Mutating a minibinder against a pyridoxamine 5'-phosphate oxidase domain protein

The starting design is a helical minibinder of 71 residues, modelled with its second, third and fourth helices against a pyridoxamine 5'-phosphate oxidase N-terminal domain-containing protein from Piscirickettsiaceae. Every structure and binding effect described here is computed, not measured.

Target sequence: MNQSKPLQSIAKEFHAFMDGFESVILATQNKKMEPEPSYAPVLRQGRHFYVFVSELSAHTFNLMESEPAGMLFIEPEGEANHLFARKRATLKASSRHVPRTDDDWEKILDRMETKFGDIITMLRKLEDFHLFELTPRSAGYVRGFAQAYRIEGEHLDEVTHLREGGHGQSRMKAS

Starting design: MTPEEIERESEAIIALIREAVKDDPEAAKMFEKLLAAGAPEGFLSLGLSLGVPLDEETKARIRRLARAILN

The predicted pose of the binder on its target:
């Protein structure tokens, strides 16, 4: 009956897990609806994630043109206790281009400089670099075998344990 | 592009950008820092910036190299 206490601790763990990463793996799609995996250095501010990426990279145009963007934080293979149950956070996010005229552009880039250093100082002078705000709508969090959670809410703090009995059972319907 | 072709083209493009910015101390300093940081998005983007005197053929080469190593 007191399931909320363990679930609130899961939400804290989920956020701490993501905060341990300096980059995010992205799943975007191009105009032909083809998936394009990639990665980018990432800054988290509140409920938003920010990437600062060049027009030389394909994901920049995908982030301008389509939603949703997928985001993945996954523990490295060398640190995984179980390769078939690697710890990971999977997010579905909307993408917003933040133009250089936006009031927040300078503030976010200043914070990126704090996190990543002088490289951001140089990159922000290049006009073909674009800032994107990724706002998660939902997340999945796996912390181990049979320990999968759905995380929702504006602040990603509404946790539901996905049922343990789903393993080994098909969810596909016959047509 | 093969890995050998990428290496040769990278060296050639780096040399062309370095020469193009040599008389602009701010751009030259920025280029060398981006190169030392291993930031090809950055130093290739600098080569395409307004005010860097590269011809359109070289700019096309930069874009082709970028497709090969960033995408």
């Amino acid at each position: 009956m007191n399931q909320s206490k363990p679930l609130q601790s899961i939400a804290k763990e989920f956020h701490a897990f993501m905060d341990g990463f300096e980059s995010v793996i992205l799943a975007t799609q191009n105009k032909k609806m083809e998936p394009e995996p990639s990665y980018a250095p990432v800054l988290r501010q509140g409920r938003h994630f920010y990437v600062f990426v060049s027009e030389l990279s394909a994901h920049t145009f995908n982030l301008m043109e389509s939603e949703p963007a997928g985001m993945l934080f996954i523990e490295p293979e060398g640190e995984a206790n179980h390769l078939f149950a690697r710890k990971r956070a999977t997010l579905k996010a909307s993408s917003r281009h933040v133009p250089r005229t936006d009031d927040d552009w300078e503030k976010i880039l200043d914070r990126m400089e704090t996190k990543f250093g002088d490289i951001i100082t140089m990159l922000r002078k290049l006009e073909d670099f674009h800032l994107f705000e990724l706002t998660p709508r939902s997340a999945g969090y796996v912390r181990g075998f049979a320990q999968a959670y759905r995380i929702e809410g504006e602040h990603l703090d509404e946790v539901t344990h996905l049922r343990e009995g789903g393993h080994g059972q098909s969810r596909m319907k016959a047509s | 592009m093969t890995p050998e072709e990428i290496e040769r083209e990278s060296e050639a493009i780096i040399a062309l950008i370095r020469e193009a910015v040599k008389d602009d101390p701010e751009a030259a300093k920025m280029f060398e820092k981006l190169l030392a940081a291993g930031a090809p998005e950055g130093f290739l983007s600098l080569g395409l910036s307004l005010g860097v005197p590269l011809d359109e053929e070289t700019k096309a080469r930069i874009r082709r190299l970028a497709r090969a190593i960033l995408n």

On the binder's helix 2, Met30, Lys33 and Leu34 rest against target Met122. Met30 also reaches target Leu126, and Lys33 forms a salt bridge with target Asp118. On helix 3, Glu41 hydrogen-bonds to the target's Ser54 backbone and Ser57 while packing against Ser54 and Phe129, and Ser45 hydrogen-bonds to target Asp128. Ala66 and Leu70 of helix 4 cover target Leu56, and the terminal Asn71 hydrogen-bonds to the backbone of target Leu56 and Ala58.

Each candidate carries one binder mutation and is compared with the parent sequence, the best design so far.

Q: What happens when Gly42, in helix 3, is mutated to Leu?

A: Predicted affinity falls. The glycine grazes target Leu123, Leu126 and Phe129, whereas the leucine candidate cannot be placed with confidence. The helix probably lies too close to these residues to admit a bulky side chain.

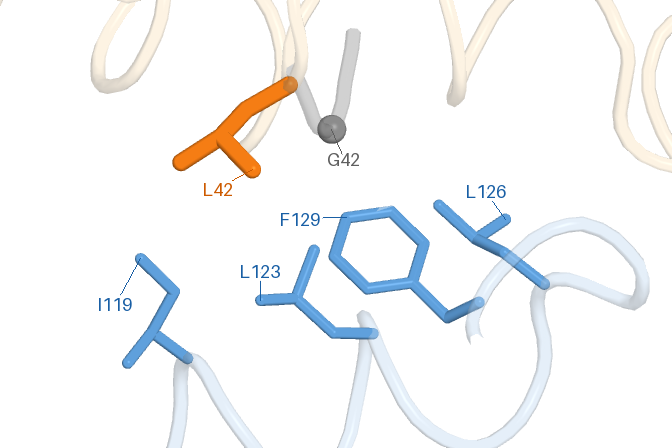
Gly42 to Leu near target Ile119, Leu123, Leu126 and Phe129, with the old residue gray, the new one orange and the target's residues blue. In every panel, a dashed line is a polar contact in that particular model; the discussion ignores those that don't recur across predictions.

Q: How does Glu41 to Ser, in the same helix, fare?

A: It is expected to hurt badly. Glutamate bonds to target Ser54 and Ser57 and lies against Phe129, but with serine no reliable binding pose emerges. Serine is probably too short to reach these partners.

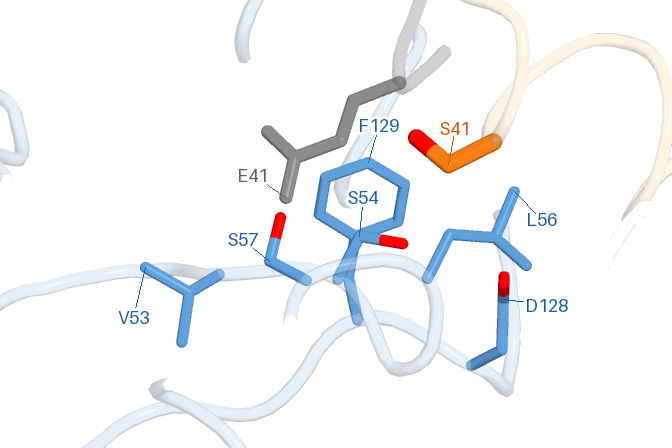
Glu41 to Ser beside target Ser54, Ser57 and Phe129.

Q: What does Met30 to Ile do in helix 2?

A: It lowers predicted affinity. Methionine packs against target Met122 and Leu126, while isoleucine only brushes Met122 and Lys125. Binder Leu34 gains contact with target Leu123, but that apparently cannot replace methionine's flexible reach.

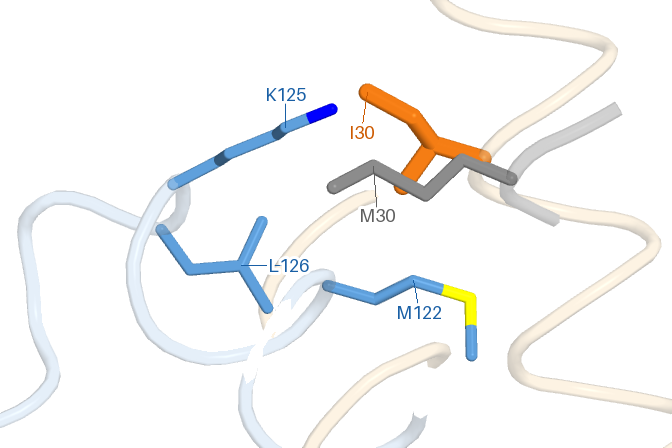
Met30 to Ile with target Met122, Lys125 and Leu126.

Q: And Lys33 to Arg, a turn further along?

A: Predicted affinity is essentially unchanged, and the parent sequence stays. Arginine keeps both the salt bridge to target Asp118 and the packing on Met122, so either long, positive side chain seems to serve.

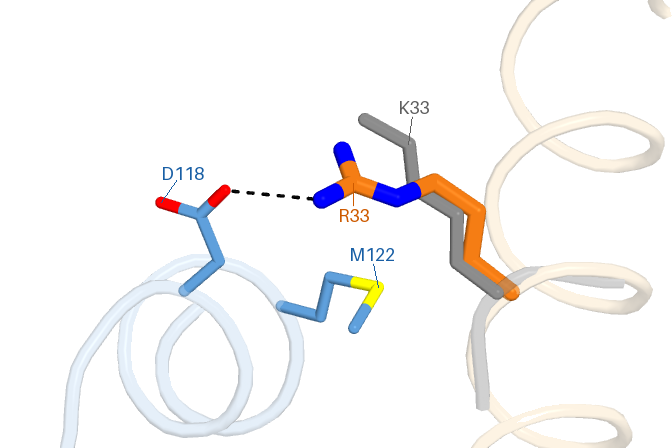
Lys33 to Arg with target Asp118 and Met122.

Q: What follows from Leu46 to Ala in helix 3?

A: Predicted affinity drops. Both residues make only glancing contact with target Leu126, so the contacts do not explain the loss. Alanine may simply bury less nonpolar surface.

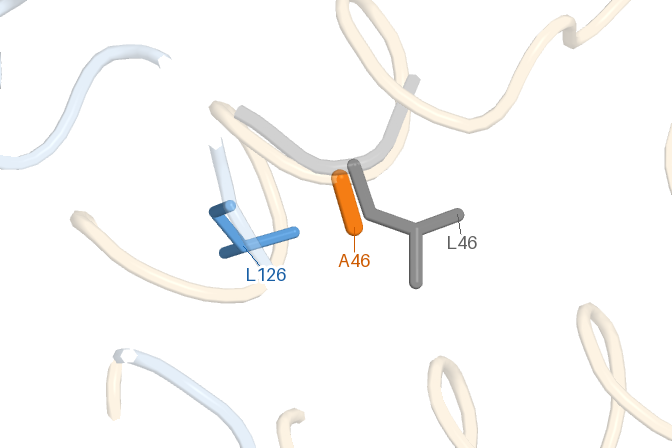
Leu46 to Ala next to target Leu126.

Q: What is the effect of Leu48 to Glu, also in helix 3?

A: Predicted affinity falls sharply. Leucine lightly touches target Leu56, and glutamate leaves the complex without a dependable pose. Burying a charge beside that nonpolar side chain is probably costly.

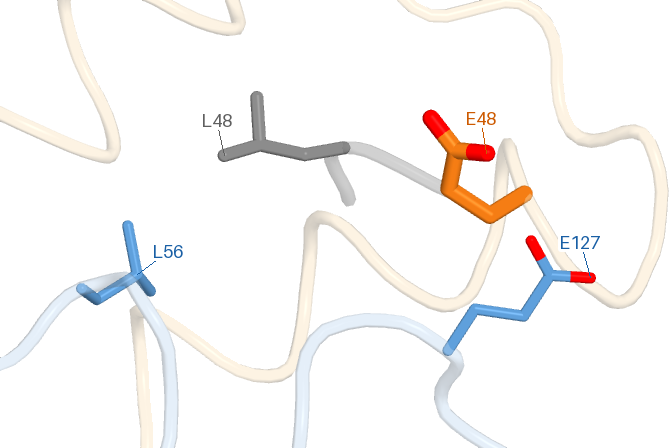
Leu48 to Glu, superimposed on the parent's pose, near target Leu56 and Glu127.

Q: How does Leu46 to Phe compare?

A: It is expected to help, and this candidate becomes the parent sequence. Where leucine only skims target Leu126, the ring packs against it. Together with the alanine result, this suggests that the position rewards nonpolar bulk.

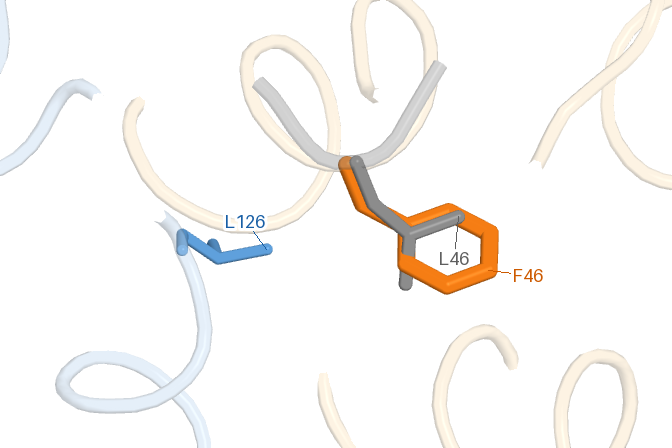
Leu46 to Phe next to target Leu126.

Q: What happens with Leu34 to Phe in helix 2?

A: Predicted affinity falls. Leucine packs on target Met122, and phenylalanine adds Ile119, Leu123 and Leu126, but binder Asn71 stops packing on target Ala58. The ring may shift the whole binder, at a cost that outweighs the added contacts.

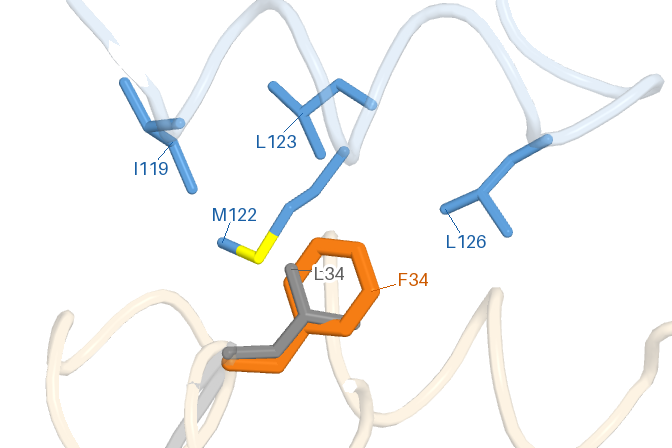
Leu34 to Phe among target Ile119, Met122, Leu123 and Leu126.

Q: What does Leu44 to Asn do in helix 3?

A: A large loss of affinity is predicted. Leucine has only a light contact with target Leu56, yet with asparagine the binder's placement becomes uncertain. Asparagine is polar and a poor helix former, so it may disturb both the nonpolar patch and the binder's fold.

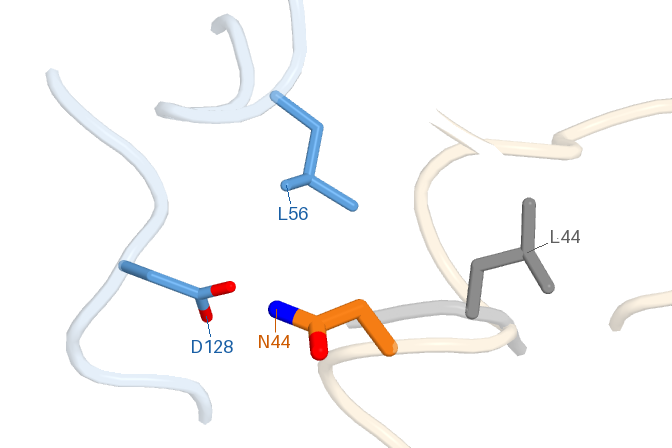
Leu44 to Asn near target Leu56 and Asp128.

Q: How does Glu41 to Phe fare?

A: Predicted affinity drops steeply. Glutamate hydrogen-bonds to target Ser57 and to both backbone and side chain of Ser54, while phenylalanine yields no trustworthy pose. The ring cannot make those bonds and may crowd the site.

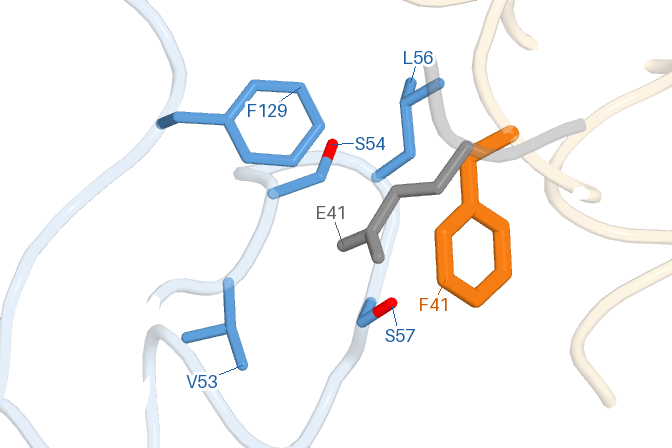
Glu41 to Phe beside target Ser54, Leu56, Ser57 and Phe129.

Q: And Glu41 to Ile?

A: This is expected to hurt. Isoleucine keeps the packing on target Ser54 and Phe129 and adds Leu56, but glutamate's hydrogen bonds vanish. Binder Asn71 also loses its bond to the target's Leu56 backbone and its packing on Ala58. Nonpolar contact seems only a partial substitute here.

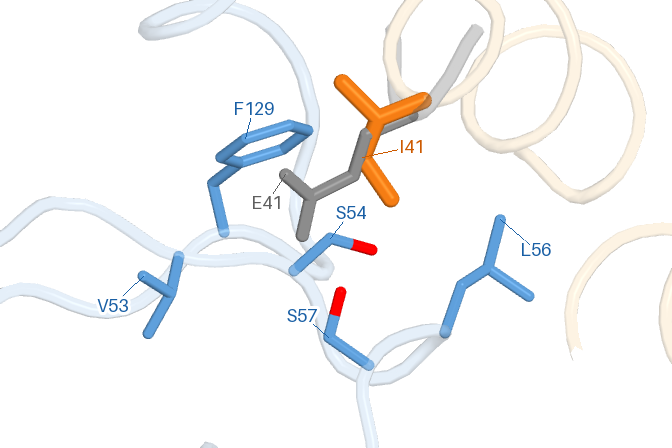
Glu41 to Ile beside target Ser54, Leu56, Ser57 and Phe129.

Q: What comes of Leu50 to Ala, in the loop after helix 3?

A: Predicted affinity rises, and Ala50 joins Phe46 in the parent sequence. Neither leucine nor alanine makes lasting contact with the target, so the interface offers no explanation. The effect may lie within the binder itself.

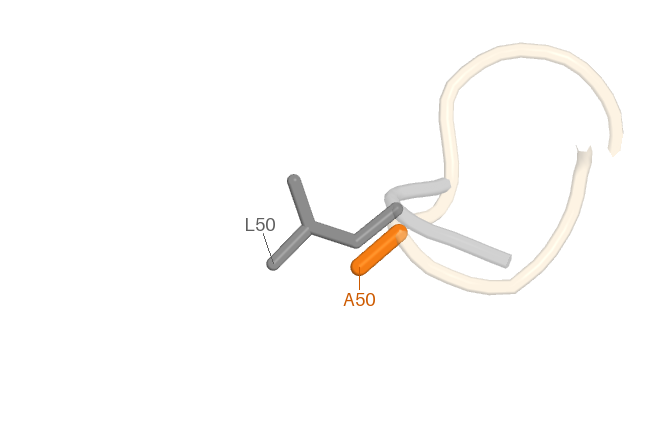
Leu50 to Ala, with no target residue close enough to draw.

Q: What does Leu48 to Ile do?

A: It is expected to help, and Ile48 is carried forward as well. Leucine's faint touch on target Leu56 becomes real packing. Unlike glutamate, isoleucine keeps the spot nonpolar, and its branch close to the backbone seems to fit better than leucine's.

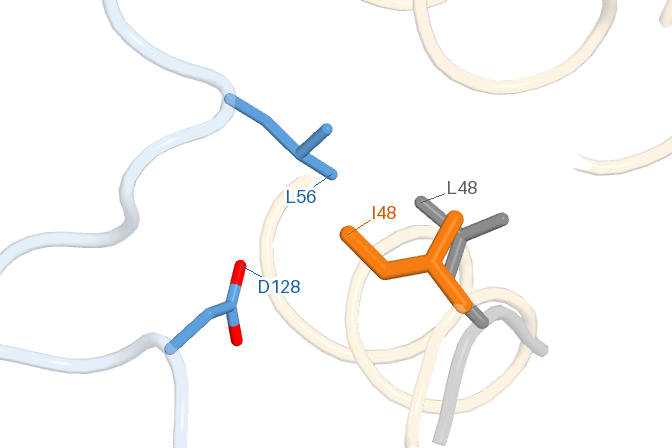
Leu48 to Ile near target Leu56 and Asp128.

Q: What is the effect of Leu70 to Lys in helix 4?

A: Predicted affinity falls a long way. Leucine packs against target Leu56, whereas lysine keeps no stable contact with the target. The charged side chain probably prefers water, leaving Leu56 less well covered.

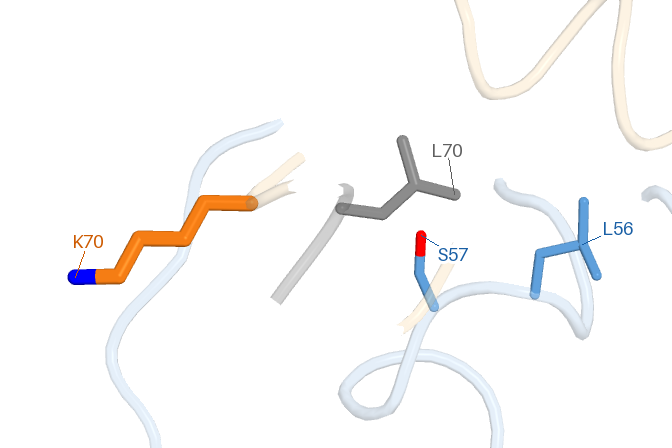
Leu70 to Lys near target Leu56 and Ser57.

Q: How does Leu34 to Phe fare now that the parent sequence includes Ile48 and Ala50?

A: Again predicted affinity falls. The ring once more extends contact from target Met122 to Ile119, Leu123 and Leu126. Binder Glu41 gains a hydrogen bond to target Ser54, but binder Met30 loses its packing on target Leu126. In both backgrounds a contact is lost elsewhere, which suggests that the ring is too large to fit without rearrangement.

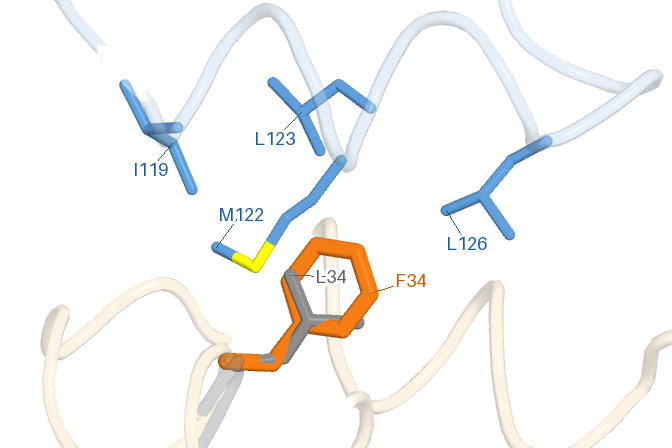
Leu34 to Phe among target Ile119, Met122, Leu123 and Leu126.

Q: What about Leu70 to Val?

A: It is expected to hurt. Valine gives up leucine's packing on target Leu56 and merely brushes Ser57, although binder Glu41 gains a hydrogen bond to target Ser54. Taken with the lysine result, this suggests that the position needs both length and nonpolar character.

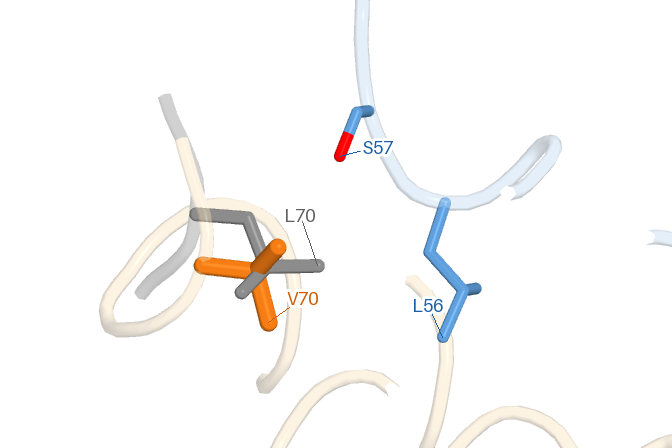
Leu70 to Val near target Leu56 and Ser57.

Q: What happens with Glu41 to Gln?

A: Predicted affinity declines. Glutamine still packs against target Ser54 and Phe129, but the hydrogen bonds to the Ser54 backbone and Ser57 are gone. Since the two side chains are so alike in shape, the carboxylate itself probably matters, in keeping with the serine, phenylalanine and isoleucine results.

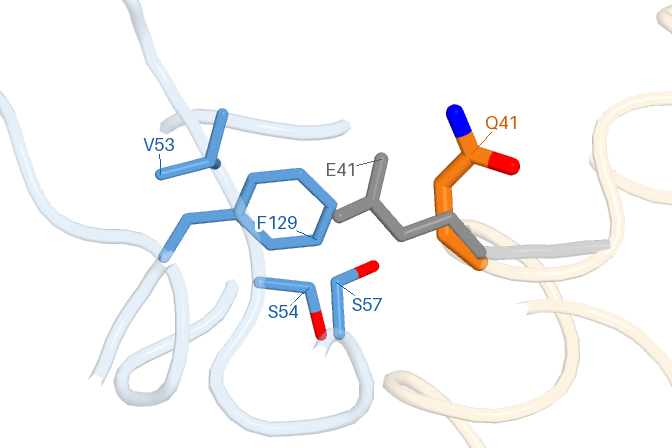
Glu41 to Gln beside target Val53, Ser54, Ser57 and Phe129.

The best design overall combines Leu46 to Phe, Leu48 to Ile and Leu50 to Ala. Its predicted affinity is far above that of the starting design, and its interface is modelled with confidence.

Final design: MTPEEIERESEAIIALIREAVKDDPEAAKMFEKLLAAGAPEGFLSFGISAGVPLDEETKARIRRLARAILN

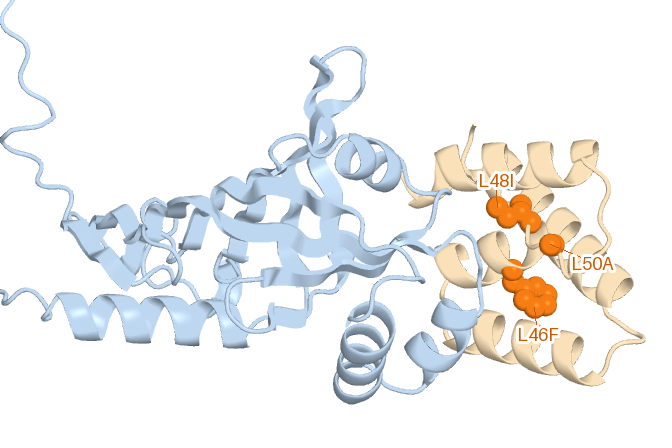
The whole final complex, with the target pale blue, the binder pale orange and the side chains that differ from the start as orange spheres.

The predictions favor a binder that covers two nonpolar patches on this target. Around target Met122 and Leu126, they prefer a long, flexible Met at binder position 30, Leu over Phe at 34, and an aromatic ring at 46. Lys and Arg do equally well at 33, although the final model lacks the salt bridge to target Asp118. Around target Leu56, they favor Ile at 48 and Leu at 44 and 70, with Ala66 completing the cover. Away from the interface, they prefer Ala to Leu at 50.

Between the patches, the predictions favor Glu at 41, bonded to the target's Ser54 backbone and Ser57, over every replacement tried. Binder Ser45 and Asn71 add hydrogen bonds to target Asp128 and the Ala58 backbone, though neither is tested by mutation. The changes to avoid, as modelled, are losing the carboxylate at 41, adding bulk at Gly42 or Leu34, shortening the side chains at 30, 46 or 70, and putting polar or charged residues beside target Leu56 at 44, 48 or 70.